Reshaping a nanobody against a manganese transport regulator

The starting design is a nanobody of 117 residues, modelled against a patch of helix, strand and loop on the manganese transport regulator from Eubacteriales. Every structure and every effect described here comes from computation, and none has been confirmed by experiment.

Target sequence: MKLRRTAEDYLKTIYLLSQKAEVHGTYIAEALGVSKPTVSISLKALEQEGYLMRDENRAFCLTEAGLKIAKATYERHQTFQTLLEELGVDGKTAAADASLMEHAVSPESYEDSPLRGWQKERR

Starting nanobody: DVQLVESGGGVVQPGGSLRLSCVASGYTVSSAINGWYRQAPGKEREKVAHILVIGTAYYADSAKGRFTISRDESKNTVYLQMNSLRPEDTAAYYCRALLSSTRAVYWGQGTLVTVSS

Here is the predicted structure of the unmutated complex.
Amino acid sequence: MKLRRTAEDYLKTIYLLSQKAEVHGTYIAEALGVSKPTVSISLKALEQEGYLMRDENRAFCLTEAGLKIAKATYERHQTFQTLLEELGVDGKTAAADASLMEHAVSPESYEDSPLRGWQKERR
Amino acid sequence: DVQLVESGGGVVQPGGSLRLSCVASGYTVSSAINGWYRQAPGKEREKVAHILVIGTAYYADSAKGRFTISRDESKNTVYLQMNSLRPEDTAAYYCRALLSSTRAVYWGQGTLVTVSS
């Protein structure tokens, strides 16, 4: 549970940050509100497990395996946030709760649920 | 076996455009970090652009606004669209792949671009 949540948080965060700029450890630490030493340990573990790699500028980049997890986690977040907002939950509370729910619901449970991909059809 | 074959180089006037192609075999272009590098005579090789597995592209300052890296999974090809070419862009251009699965690096043979006034 704890390791899976941490890995999903890091990979989703790197996915989102990579769309904006090159990703280095300090950028990740700032985005997650976690100390640089803690970030360094987690990133090394994710790299060793094959979810991350470095480019020639030493920036962190998702591998194909890491991207798969990051996208799946992000989709769960967007689905839960949209669901809560449709039920009348304010945006700040919905985002905070969705951030917890995205890890609590297994990928298997989500994929079999009627909510899979639901937010993509909402505008 | 991984192979990268560049094409599309040639002679063009300043302000012209060229599109370089890098046909990949032995891996899927979307599973790697692909890049374009160049080396002018007497100069060190430099990165021009690269595209991440997620599809985000990054550019050297000299290429920003003028060059676009892209890929086409159906043709397993990486492109460099070069617009507003300048004499300073004259170089041999090389395709590079960093495979996410093996972390191995592969280079193409290069294609020559000459921008002459």

Residues are numbered sequentially along each chain, without an antibody numbering scheme. The nanobody uses all three of its binding loops. Ile33 in CDR1 and Leu98 and Ser100 in CDR3 gather around target Met53. In CDR2, Ile54 lies against target Tyr15, Ser18, Gln19, Leu62 and Leu67, while Tyr58 rests on target Ala21 and Glu22. Target Glu56 forms salt bridges with the binder's Lys47 and Arg96 and a hydrogen bond with its Tyr37. Each mutant is built from, and compared with, the best design so far, called the template.

The binder is modified by changing Arg103 to Val in CDR3, and its predicted affinity falls. Arginine reaches the backbone of target Glu47 and Leu52 with hydrogen bonds, whereas the mutant cannot be placed reliably. Valine is probably too short and nonpolar to offer anything in exchange. The template keeps Arg103.

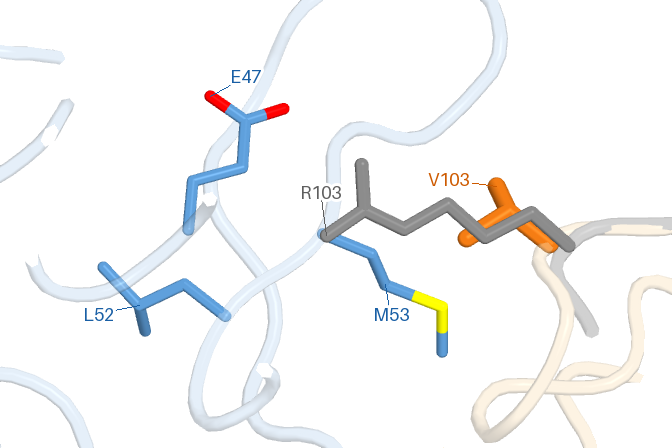
Arg103 to Val, laid onto the template's pose, with the old side chain gray, the new one orange, and target Glu47, Leu52 and Met53 blue. The close-ups each come from a single predicted structure, whose polar contacts are dashed; the discussion ignores those that don't recur across predictions.

Introduced into CDR2, Val53 to Ile is a predicted improvement for binding. Valine only grazes the target, but isoleucine, one carbon larger, settles against target Met53 and Thr63. The binder's Arg103 also gains contact with target Met53. The extra carbon seems to fill a small gap, and this mutant becomes the template.

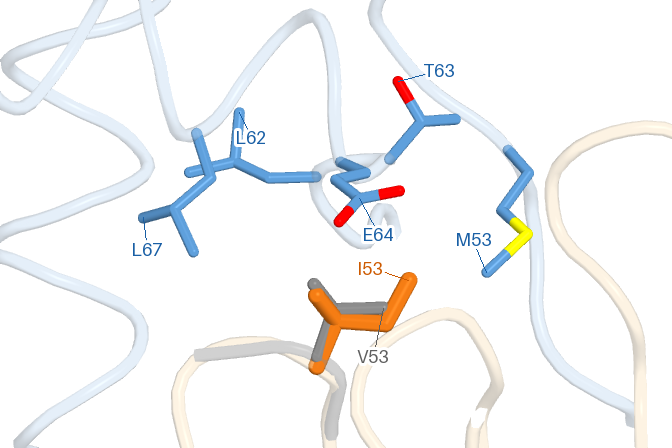
Val53 to Ile beside target Met53, Leu62, Thr63, Glu64 and Leu67.

With Ser100 changed to Arg in CDR3, computed affinity decreases sharply. Serine fits against target Met53 and Thr63, and the mutant has no dependable binding position. A long, charged side chain probably finds too little room here, and it is not kept.

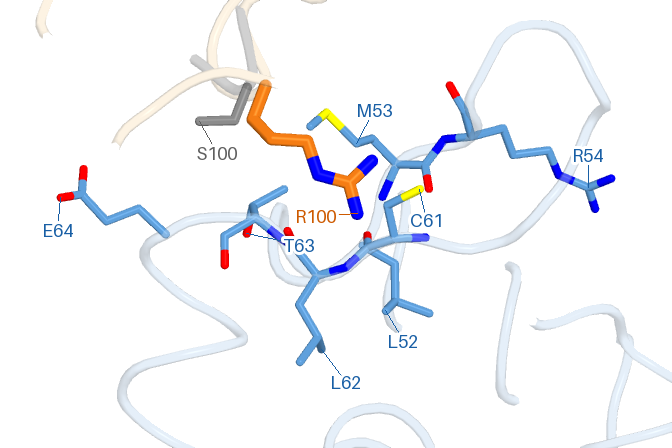
Ser100 to Arg, laid onto the template's pose, near target Met53, Arg54, Thr63 and Glu64.

Against the target, the Ile53 to His form is predicted to perform far worse than the template. Isoleucine's contacts with target Met53 and Thr63 give way to an uncertain placement. A flat, polar ring appears ill suited to a space that accepts a branched hydrocarbon, so isoleucine stays.

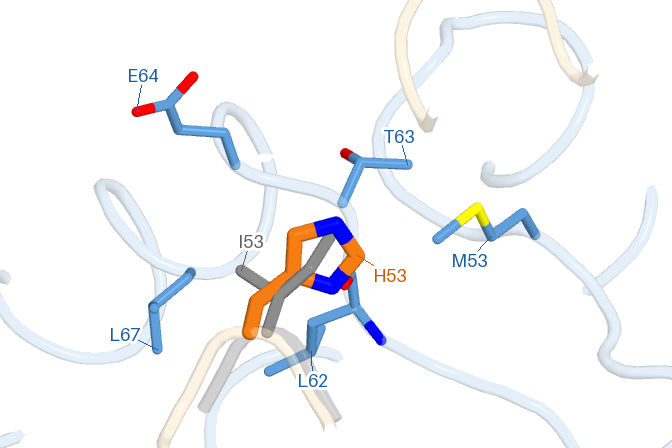
Ile53 to His, laid onto the template's pose, near target Met53, Thr63 and Leu67.

Leu98 to Tyr in CDR3 gives what is expected to be a much poorer binder. Leucine leans on target Met53, but with tyrosine no convincing complex emerges. The bulky, rigid ring may be hard to accommodate beside the target strand. The template is unchanged.

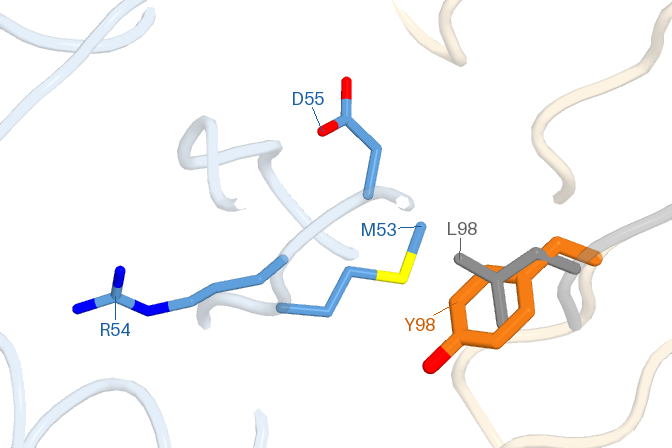
Leu98 to Tyr beside target Met53, Arg54 and Asp55.

Two CDR2 substitutions, Ile53 to Gln and Tyr58 to Met, modify the binder together, and its modelled affinity falls steeply. In the template, isoleucine touches target Met53 and Thr63, while tyrosine lies on target Ala21 and Glu22 and hydrogen bonds to the backbone of Ser18 and Ala21. The mutant's position is unresolved. Added polarity at one site or loss of the ring at the other could be responsible, and neither change is kept.

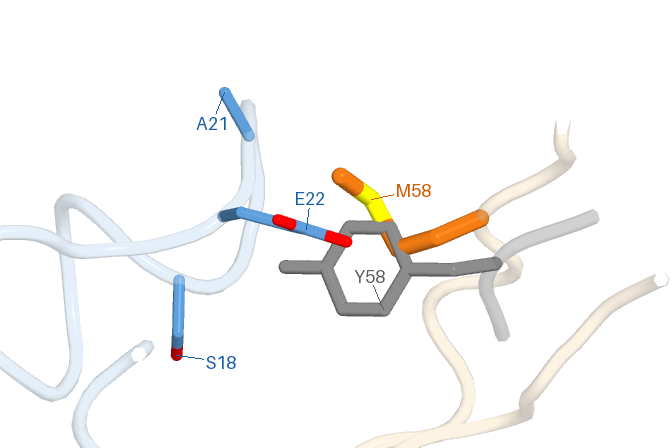
Tyr58 to Met beside target Ser18, Ala21 and Glu22.

Introduced into the template, Leu98 to Met is a neutral change for predicted binding. Methionine rests on target Met53 as leucine does. Elsewhere, the binder's His50 gains a hydrogen bond to target Asp55, and its Tyr37 loses packing against target Glu56. A flexible side chain of similar size evidently fits, but with no clear gain, Leu98 stays.

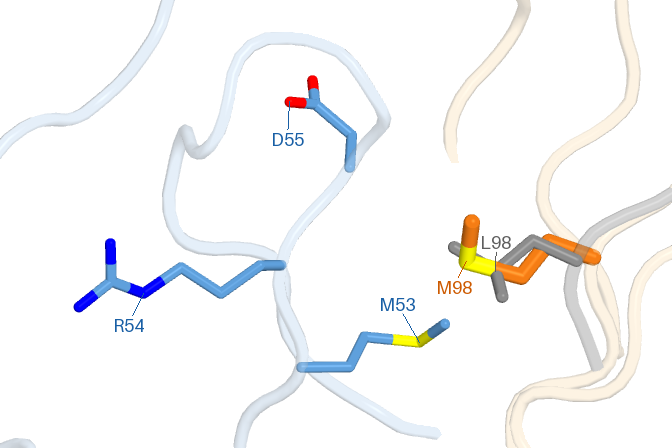
Leu98 to Met beside target Met53, Arg54 and Asp55.

For the mutant combining Ser31 to Pro in CDR1 with Arg96 to Lys in CDR3, computed affinity decreases greatly. Serine only brushes target Glu64, while arginine forms a salt bridge with target Glu56. The mutant cannot be positioned with confidence. Proline may distort its loop, or lysine, though still positive, may lack arginine's reach and hydrogen bonding geometry. The two effects cannot be separated, and both substitutions are dropped.

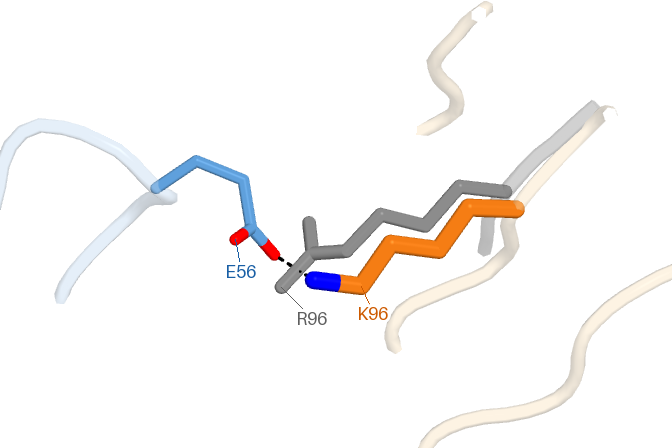
Arg96 to Lys beside target Glu56.

The form carrying Ser31 to Asp and Ile53 to Val is predicted to perform far worse than the template. It gives up the isoleucine that meets target Met53 and Thr63, and it has no settled placement. Yet the starting design forms a defined interface with valine and differs from this mutant only at position 31. Aspartate is therefore implicated too, perhaps because it repels nearby target Glu64. The template stands.

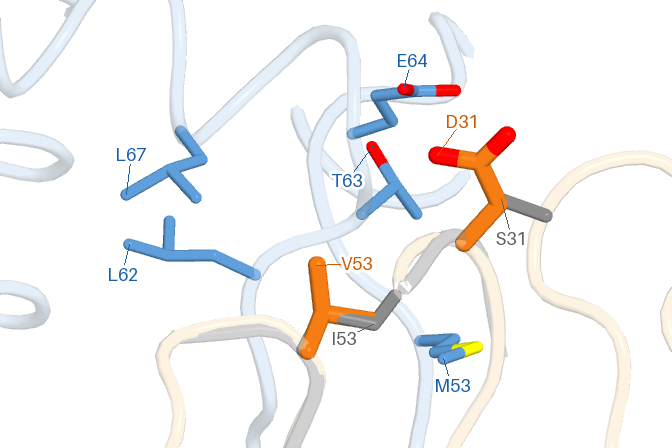
Ile53 to Val and Ser31 to Asp, laid onto the template's pose, near target Met53, Thr63 and Glu64.

Ser100 to Met is expected to make a far poorer binder. Serine's fit against target Met53 and Thr63 is replaced by an indeterminate arrangement. Because uncharged methionine fares badly just as arginine does, size is a likelier cause than charge. Serine is retained.

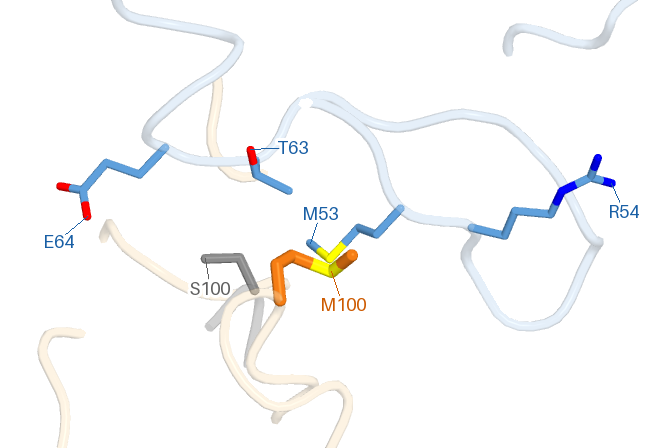
Ser100 to Met, laid onto the template's pose, near target Met53, Arg54, Thr63 and Glu64.

The binder is modified by changing Ile54 to Lys in CDR2, and its predicted affinity drops a long way. In the template, isoleucine nestles among target Tyr15, Ser18, Leu62 and Leu67, while the mutant yields no trustworthy complex. Burying a charge in this largely hydrophobic patch is probably costly, and lysine is set aside.

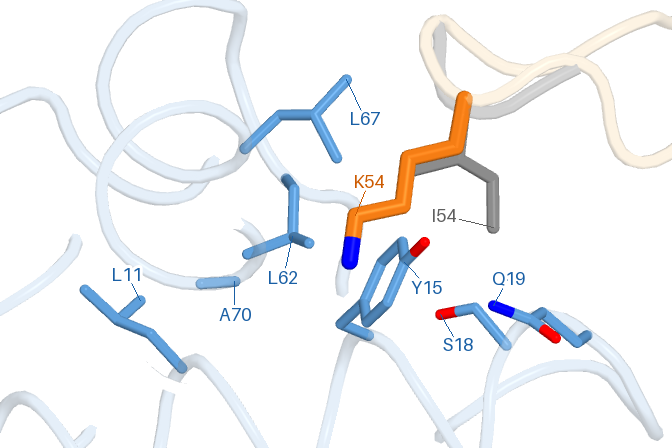
Ile54 to Lys, laid onto the template's pose, near target Tyr15, Ser18, Leu62 and Leu67.

Introduced into CDR1, Ile33 to Pro is a large setback for modelled binding. Isoleucine covers target Met53 and Cys61, and the mutant's placement is uncertain. Proline offers less reach, restricts the backbone and removes an amide hydrogen, so both packing and loop shape may suffer. Ile33 stays.

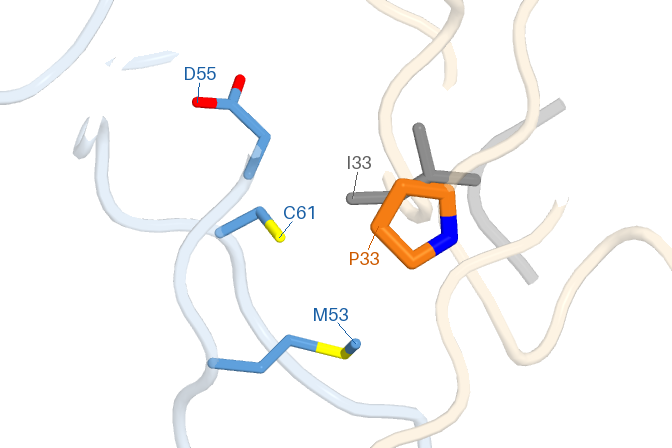
Ile33 to Pro beside target Met53, Asp55 and Cys61.

With Ile54 changed to Pro and Tyr58 to Arg, computed affinity decreases. Arginine reproduces tyrosine's hydrogen bonds to the backbone of target Ser18 and Ala21, along with its packing on Ala21 and Glu22. Proline keeps contact with target Leu67 but loses Tyr15, Ser18 and Leu62. This points toward proline as the cause, although the paired change cannot prove it. Neither is carried forward.

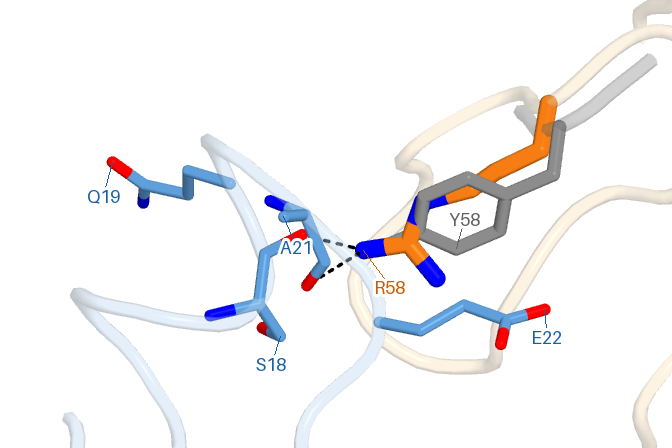
Tyr58 to Arg beside target Ser18, Gln19, Ala21 and Glu22.

Against the target, the Tyr58 to Phe form is predicted to perform better than the template. Removing the hydroxyl ends this residue's hydrogen bonds to the backbone of target Ser18 and Ala21, but the ring still lies on Ala21 and Glu22. The binder's Thr56 now bonds to the backbone of target Ser18, and its Ile54 gains contact with target Gln19. An interface hydrogen bond must repay the cost of shedding water, so the hydroxyl may have been worth less than the adjusted fit. This mutant becomes the template.

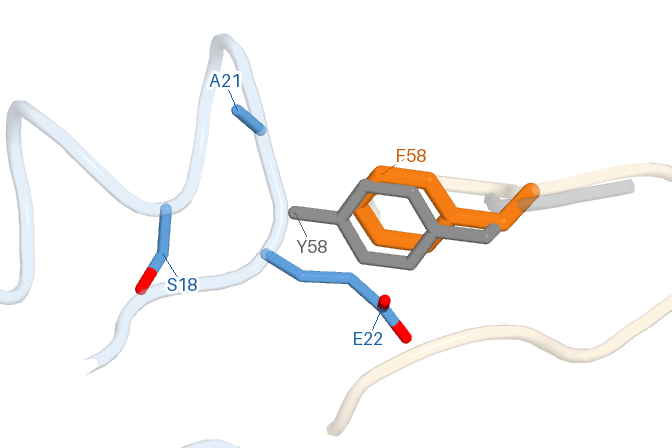
Tyr58 to Phe beside target Ser18, Ala21 and Glu22.

Ala104 to Glu in CDR3 gives a binder expected to be on a par with the template. Neither residue makes lasting contact with the target, which probably explains the indifference. The binder's Lys47 gains packing against target Glu56, while its Ile54 loses touch with target Leu62. Alanine is kept.

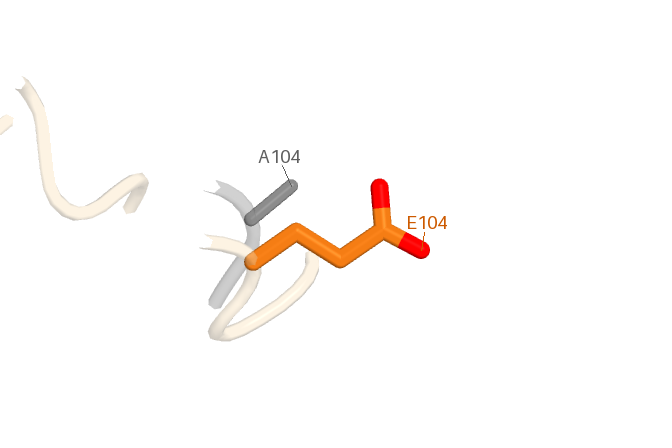
Ala104 to Glu, with no target residue close enough to be drawn.

When the binder is modified by changing Arg103 to His, its predicted affinity falls. Histidine lies against target Met53 but lacks arginine's hydrogen bonds to the backbone of target Glu47 and Leu52. That packing alone apparently does not cover the loss, and the template is unchanged.

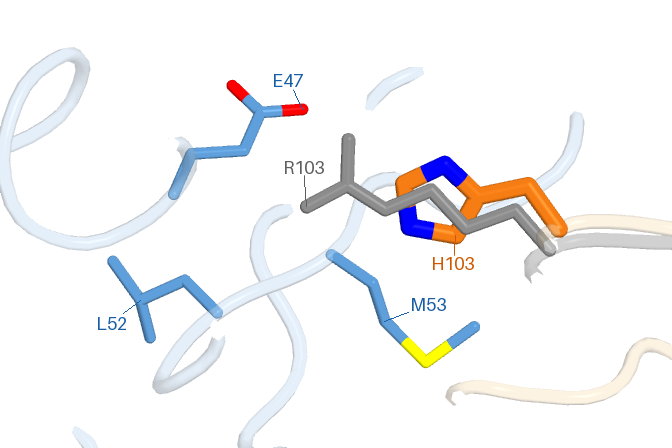
Arg103 to His beside target Glu47, Leu52 and Met53.

Introduced again, now into the template carrying Phe58, Ser100 to Arg is a severe setback for computed binding. Serine still meets target Met53 and Thr63, and the mutant again lacks a reliable placement. The gain in CDR2 seems to do nothing to relieve crowding here, so serine remains.

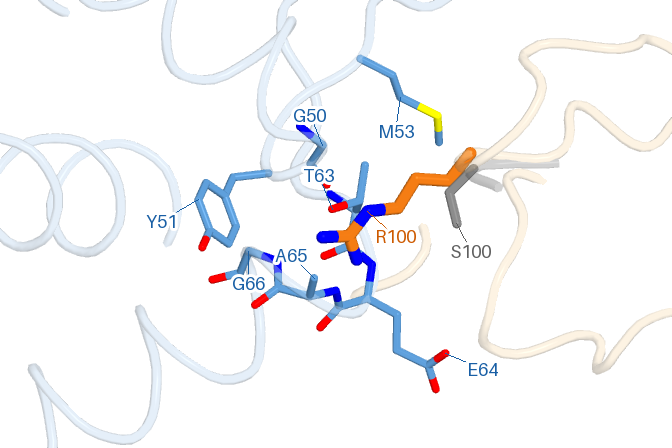
Ser100 to Arg, laid onto the template's pose, near target Tyr51, Met53, Thr63 and Glu64.

For the mutant combining Leu98 to Gln with Arg103 to Gln, predicted affinity increases. Gln98 preserves the contact with target Met53 and adds a hydrogen bond to the backbone of target Arg54. Gln103 gives up the bonds to target Glu47 and Leu52 and rests on Met53. The binder's Ile54 gains target Tyr15 while losing Gln19 and Leu62. The new backbone bond is a plausible source of the improvement, but neither glutamine is tested alone, so the credit belongs to the pair. Both are kept.

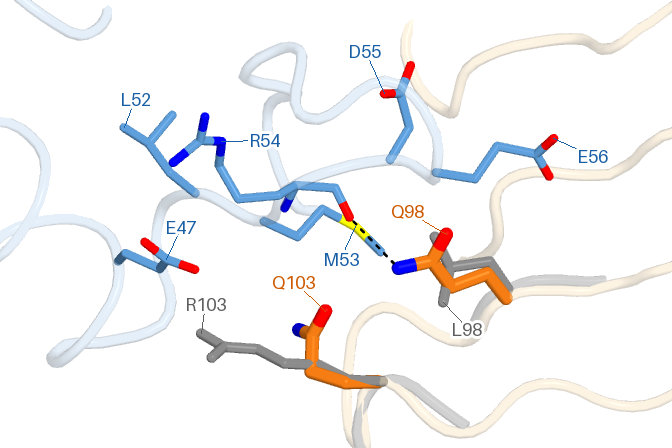
Leu98 to Gln and Arg103 to Gln near target Glu47, Leu52, Met53 and Arg54.

The best design overall thus carries Val53 to Ile, Tyr58 to Phe, Leu98 to Gln and Arg103 to Gln. It is predicted to bind far better than the starting nanobody, although confidence in its modelled interface is only moderate.

Final nanobody: DVQLVESGGGVVQPGGSLRLSCVASGYTVSSAINGWYRQAPGKEREKVAHILIIGTAFYADSAKGRFTISRDESKNTVYLQMNSLRPEDTAAYYCRAQLSSTQAVYWGQGTLVTVSS

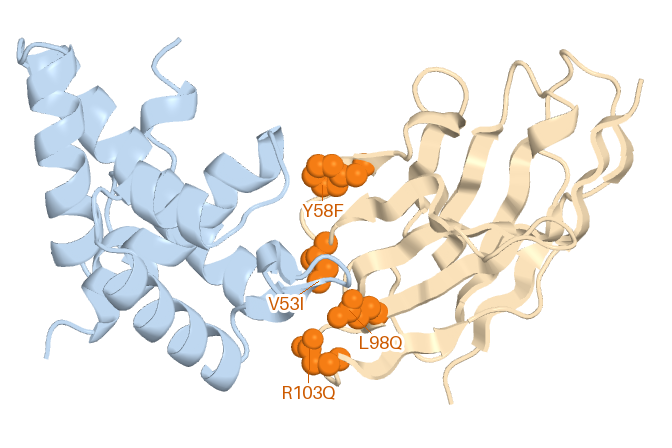
The whole final complex, with the target pale blue, the binder pale orange and the side chains that differ from the start as orange spheres.

The predictions favor a binder that surrounds target Met53 with closely fitted side chains: isoleucine at binder positions 33 and 53, a small serine at 100, and glutamines together at 98 and 103, the first reaching the backbone of target Arg54. In CDR2 they favor hydrophobic Ile54 against target Tyr15 and Leu67, and a phenylalanine ring at 58 over target Ala21 and Glu22, with the binder's Thr56 bonding to the backbone of target Ser18. The binder's Tyr37, Lys47 and Arg96 remain as polar and positive partners for target Glu56, though their individual worth is untested.

The predictions argue against long side chains at binder position 100, tyrosine at 98, histidine at 53, lysine at 54, and valine or histidine at 103. Proline at 33 is also disfavored, as are, less certainly, proline at 31 or 54 and aspartate at 31. On this surface they favor modest adjustments of fit over added bulk, buried charge or a stiffened backbone.